# A nanobody against a bacterial EthD domain-containing protein

The target is a bacterial EthD domain-containing protein. The nanobody sits along one of its helices and the loop that follows, and reaches across further helical turns to a strand.

Target sequence: MFKVMSFLTKKDGMDTREFINYYENNHVPLIASIAPVPDGYKRNYIIKDNIQGEVGDYDVITEMTFSNREAYETWVAKMYAPDTGVIEDESRFLDRSKTKPHFIEEYKTDK

Starting nanobody: DVQLVESGGGLVQPGGSLRLSCAASGFIDRIFMMSWFRQAPGKEREFIGAINWSRGSTYYADSEKGRFTISRDNSKNTLYLQMNSLRPEDTAVYYCAALERDPDTGWVRYSYWGQGTLVTVSS

The two are predicted to dock like this:
Amino acid sequence: MFKVMSFLTKKDGMDTREFINYYENNHVPLIASIAPVPDGYKRNYIIKDNIQGEVGDYDVITEMTFSNREAYETWVAKMYAPDTGVIEDESRFLDRSKTKPHFIEEYKTDK
Amino acid sequence: DVQLVESGGGLVQPGGSLRLSCAASGFIDRIFMMSWFRQAPGKEREFIGAINWSRGSTYYADSEKGRFTISRDNSKNTLYLQMNSLRPEDTAVYYCAALERDPDTGWVRYSYWGQGTLVTVSS
């Protein structure tokens, strides 16, 4: 299992409901049309209340789970081919300058 | 700046083989993967496969598995595509491309492309 978490920031001037609507109803379907959806594909939208002070610049943590590193690298190489339109679509709702993927080693406690 | 130059294309009979080369020069430090694409007349550009430039792991589109082999020679900064059992439907312009990874943001882009080399499979 190979998990990637990407911390993403919405495009300046886009309100939160507009951002979620675009991601869920435009971008996710585009991704699905290009390649099989990863084993896990989750968008975790950050709730921006001020309990702990400022939340950082990120608006969503997008989680993708692949069967292995090879599946992830193949998916990336195909997804960002120029005829897919993925980069252009990302520029319509994301600030691409404020993102970074993290490769995740997950530990959890069983009940 | 990275420059990519393909070579090795030409006319071949059905069932034949060709080996394409892609010589890379310039500042290659940001290259994550090197990939092969092809474009047949009147069709969209098709992904064939890729190689992780530092690790050497190869990945293929499902439709091309078994006949094509991707390899590299890092001492010469050269990518290869070995094509066997060629068919008329393999006739296309073949492109190599470099997938660059931005070290600060992690975003990827095919920033560098060769001019292409024509492969014609005809009896």

Every structure and every verdict on binding here comes from computation, with nothing measured. Residues are numbered sequentially along each chain, without an antibody numbering scheme.

At the start, binder residues F32, M33, N52, R55 and Y59, from CDR1 and CDR2, gather around the target's helical E73. Framework aromatics cover target A77, K78, A81 and P82, while CDR3 extends over target Y80 toward R96 and T99.

## Aromatics at either side of the site

After Y59W, in CDR2, the binder is predicted to hold the target more loosely than the starting design does. The tyrosine lies against target E70, E73 and T74 and hydrogen-bonds to E73. Tryptophan is bulkier and lacks the hydroxyl, which may explain the loss, but this candidate gives no reliable pose to inspect.

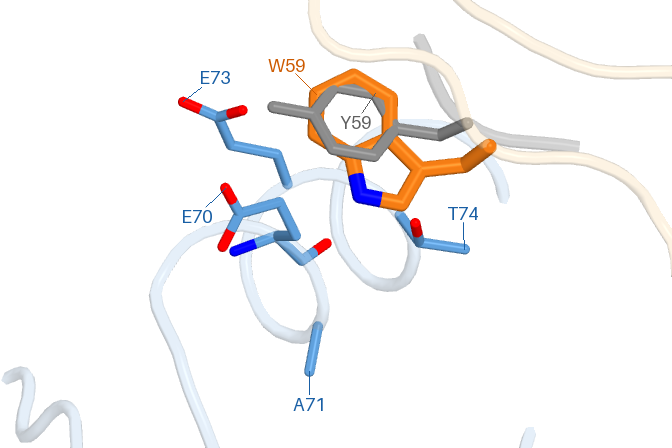
Y59W beside target E70, E73 and T74, with the old side chain gray, the new one orange and target residues blue. The close-ups each come from a single predicted structure, whose polar contacts are dashed; a bond that most other predictions lack is treated as absent in the text.

In this binder, W107E leaves predicted binding about the same. The CDR3 tryptophan rests on target E90, L94, R96 and T99. Glutamate gives up much of that packing but forms a salt bridge with R96, and elsewhere binder D62 pairs with target K78 and new hydrogen bonds appear. Polar gains plausibly offset the lost surface, and the substitution is not kept.

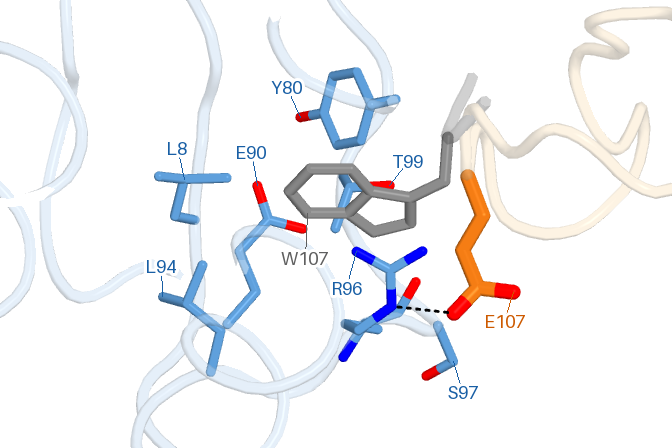
W107E among target E90, L94, R96 and T99.

## The helix face and the CDR3 tip

The short version for M33I: binding is predicted to improve. Both side chains at this CDR1 position sit against target E73 and A77, so the contacts alone do not explain the gain. Perhaps the stiffer, branched isoleucine fits the helix at less cost in flexibility. I33 is carried forward.

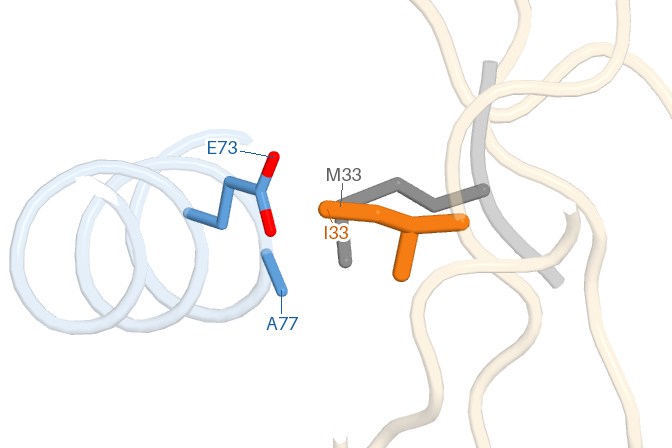
M33I next to target E73 and A77.

Under Y59R and W107P together, predicted affinity falls far below that of the best design so far. In that design, binder Y59 leans on target E73 and T74, and binder W107 on target R96 and T99. The new candidate cannot be placed with confidence. Both aromatic surfaces are gone and proline constrains the loop, but the blame cannot be divided.

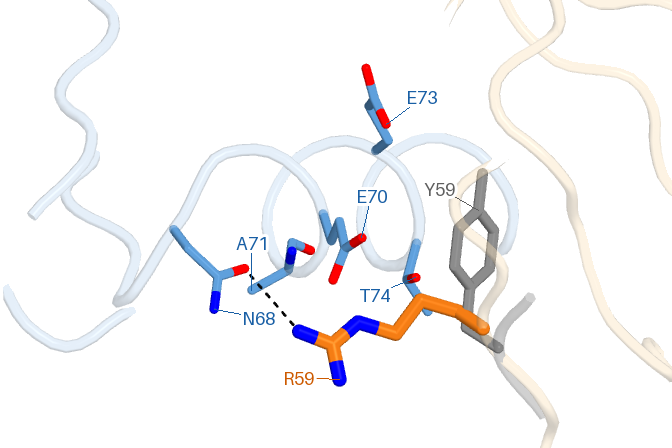
Y59R with target E70, E73 and T74.

Once I33V is introduced, the modelled interaction weakens, and no dependable pose emerges. Valine keeps the branching but is a carbon shorter, so I suspect it fills the space against target E73 and A77 less well.

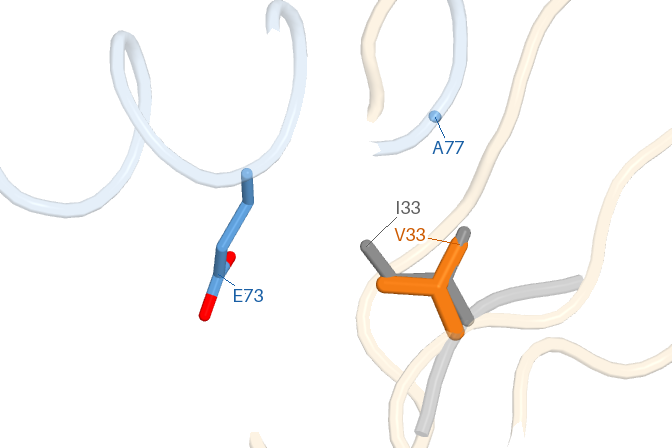
I33V next to target E73 and A77.

After D104E, the binder is expected to hold on about as tightly as the best design so far. Either acid at this CDR3 position only grazes target K100, so the extra length seems to add nothing. D104 stays.

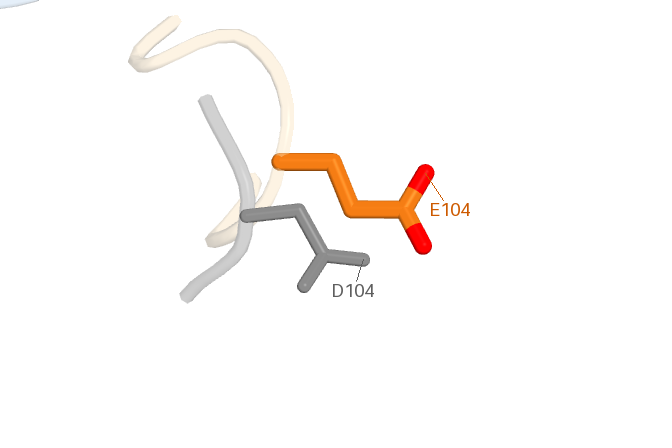
D104E, with no target residue near enough to be drawn.

## Around target E70 and E73

In this binder, F32Y with T58A boosts predicted binding. The ring at binder position 32 still lies on target E73, and its new hydroxyl allows a hydrogen bond to that residue. Binder position 58 makes no lasting contact as threonine or alanine. The hydrogen bond is an attractive explanation, though neither substitution is tested alone. Both are carried forward.

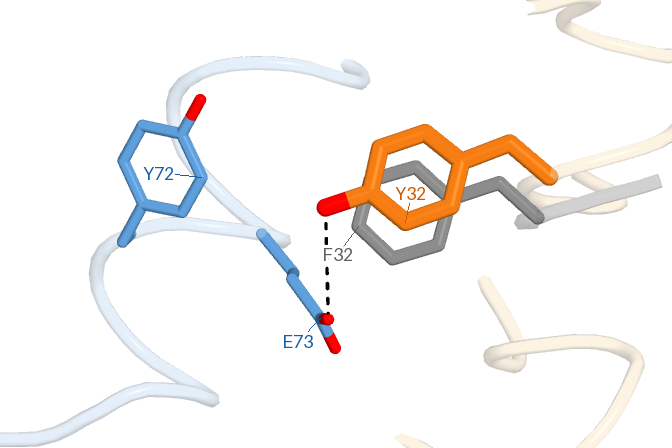
F32Y beside target Y72 and E73.

The short version for S57G with T105Y: weaker binding is expected. Glycine loses the serine's glancing contact with target E70, while tyrosine rests on target S97 as the threonine did. A more flexible CDR2 or a crowded CDR3 tip could be responsible, but the contacts do not settle it.

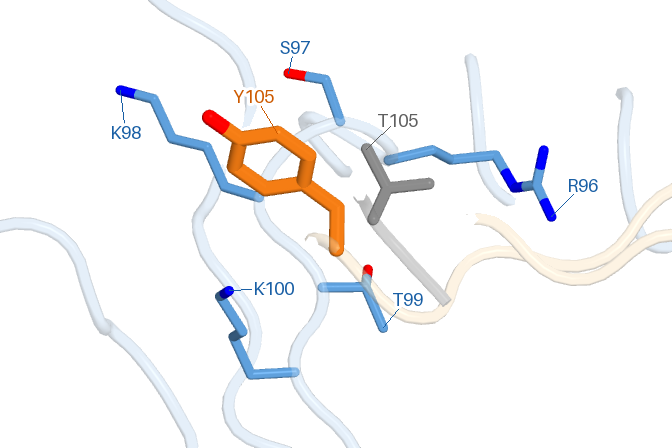
T105Y near target R96, S97 and T99.

Under Y32R, computed affinity drops steeply. An arginine near target E73 sounds reasonable, but it removes the ring and hydroxyl that engage that residue, and no trustworthy pose results. Target R69 is also nearby and might repel the added charge.

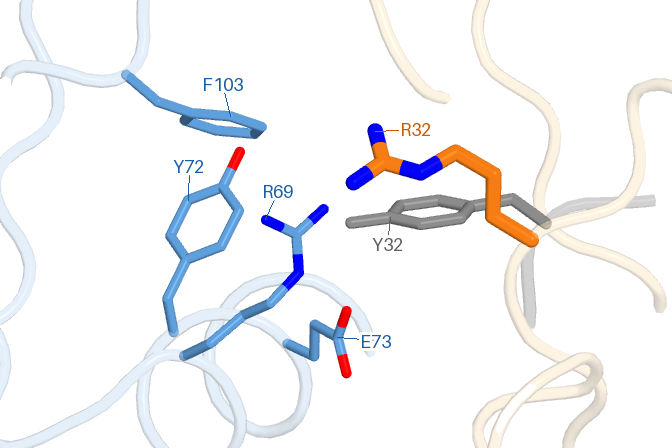
Y32R with target R69, Y72 and E73.

Once Y32I and G106E are introduced, the predicted interaction weakens greatly. The tyrosine's hold on target E73 is again removed, and a charged side chain replaces a glycine that skims target T99, K100 and P101. The pose is uncertain, and this pair alone cannot say which change matters.

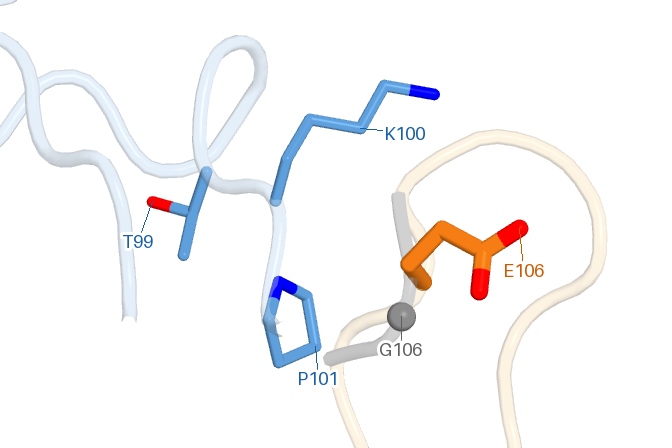
G106E alongside target T99, K100 and P101.

After S57K, the binder's modelled grip roughly matches that of the best design so far. Lysine lies against target E70, which serine only brushed, but no salt bridge appears. Opposite charges at an exposed edge often gain little, which may be the case here. S57 is retained.

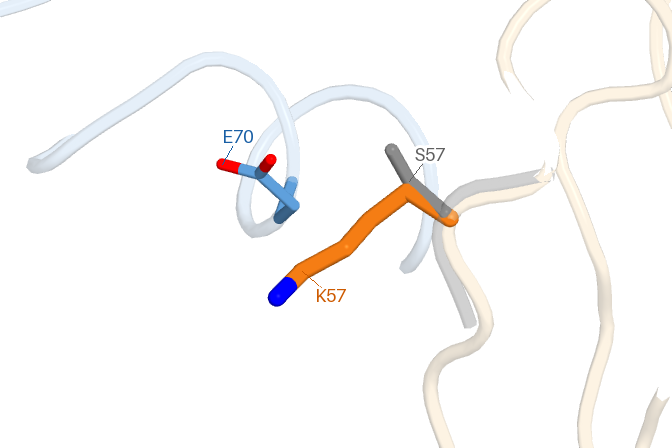
S57K beside target E70.

In this binder, Y32I alone sharply reduces predicted binding. Isoleucine makes no stable contact, so the packing and hydrogen bond with target E73 disappear, and a new contact between binder F37 and target P82 does not compensate. This substitution could by itself account for the earlier pair's loss, leaving the effect of G106E unknown.

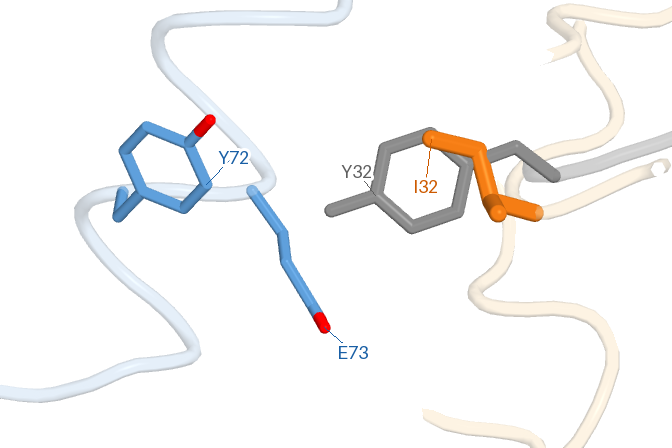
Y32I with target Y72 and E73.

## CDR3 around target Y80

The short version for Y110F: much stronger binding is predicted. The tyrosine lies on target A77, Y80 and A81 and hydrogen-bonds to the A77 backbone, whereas phenylalanine merely grazes target I87. Meanwhile binder L99 settles onto target V76 and Y80, and binder W107 trades target R96 for P101. Binder Y32 even lets go of target E73.

My reading is that removing the hydroxyl releases CDR3 into an arrangement with better hydrophobic packing, since the phenylalanine itself contributes so little contact. F110 is carried forward.

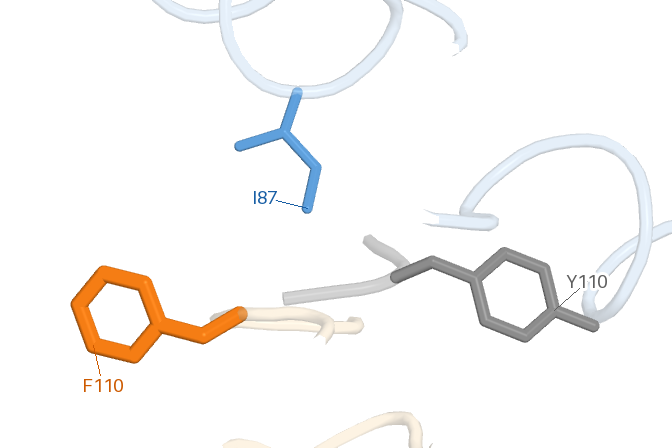
Y110F near target I87, with the old binder laid onto the new pose.

Under S111W, predicted affinity moves far below that of the best design so far. Serine hydrogen-bonds to the backbone of target Y80 and touches P82. Tryptophan keeps both interactions and spreads over target A77, Y80 and A81, but binder L99 loses target V76, and binder W113 loses target A81. The large ring appears to gain its contacts at its neighbours' expense.

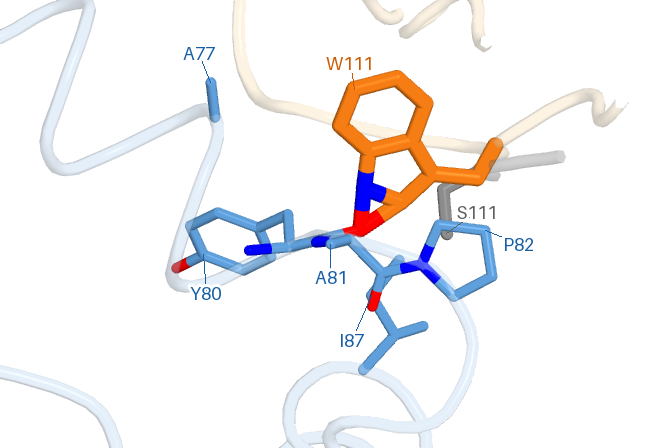
S111W among target A77, Y80, A81 and P82.

Once V108W is introduced, the computed interaction weakens severely. Valine sits on target Y80, with a backbone hydrogen bond to target R96. Tryptophan reaches target V76, Y80 and P101 and hydrogen-bonds to Y72, but the binder shifts. Its Y32 regains target E73 and bonds to R69, while its L99 loses target Y80 and its S111 loses both Y80 and P82. The hold around Y80 seems worth more than what replaces it.

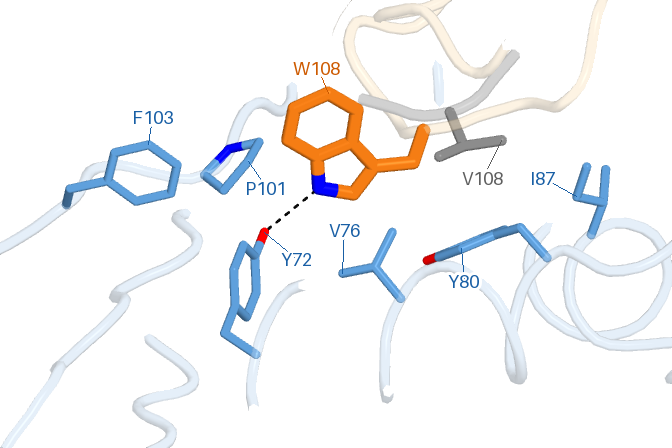
V108W with target Y72, V76, Y80 and P101.

## The charged end of the helix

After S35A and R55P, the binder is predicted to hold on far more loosely than the best design so far. Binder position 35 scarcely reaches target A77 either way. Binder R55 forms a salt bridge with target E73, despite the like charge of target R69 nearby, and proline makes no consistent contact. Losing that bridge or distorting CDR2 is a plausible cause, though S35A cannot be excluded.

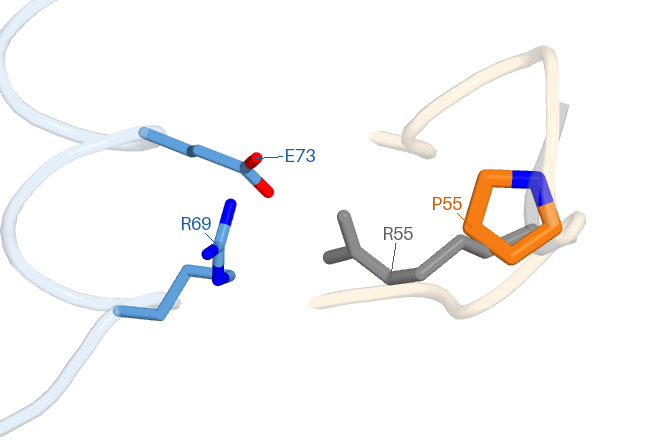
R55P beside target R69 and E73.

## The whole interface

The best design overall carries F32Y, M33I, T58A and Y110F. Its interface is modelled with confidence, and it is predicted to bind far better than the start.

Final sequence: DVQLVESGGGLVQPGGSLRLSCAASGFIDRIYIMSWFRQAPGKEREFIGAINWSRGSAYYADSEKGRFTISRDNSKNTLYLQMNSLRPEDTAVYYCAALERDPDTGWVRFSYWGQGTLVTVSS

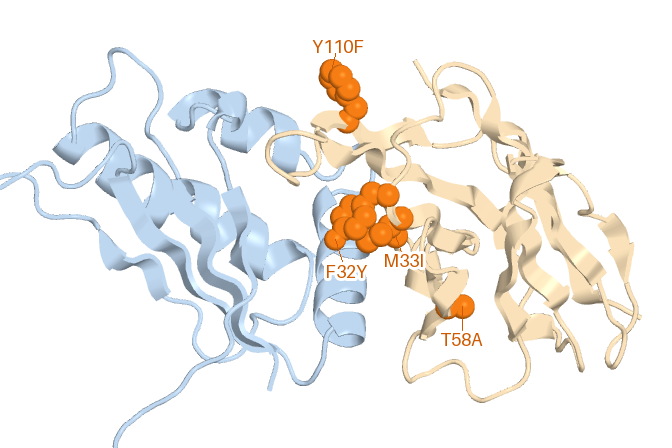
The final complex, with the target pale blue, the binder pale orange and the side chains that differ from the start as orange spheres.

The predictions favor a binder that surrounds target E73 with polar partners, here N52, R55 and Y59, and sets isoleucine against the helix at position 33 in preference to methionine or valine. Tyrosine is the safest choice at binder position 32, although its replacements were tested only before Y110F, when it still engaged E73.

Around target V76, Y80 and P101, they favor hydrophobic packing from binder L99, W107 and V108, with phenylalanine at 110 and a small serine at 111. Binder W113, F37 and R45 complete the modelled interface on the target's A81 to D83 loop, though none was varied. Lysine at binder position 57 and glutamate at 104 or 107 make little predicted difference where tried.

The predictions argue against tryptophan at binder positions 59, 108 and 111, against arginine or isoleucine at 32 and, less certainly, against proline at 55 or 107. Near target Y80 in particular, they favor side chains modest enough to leave their neighbours' packing intact.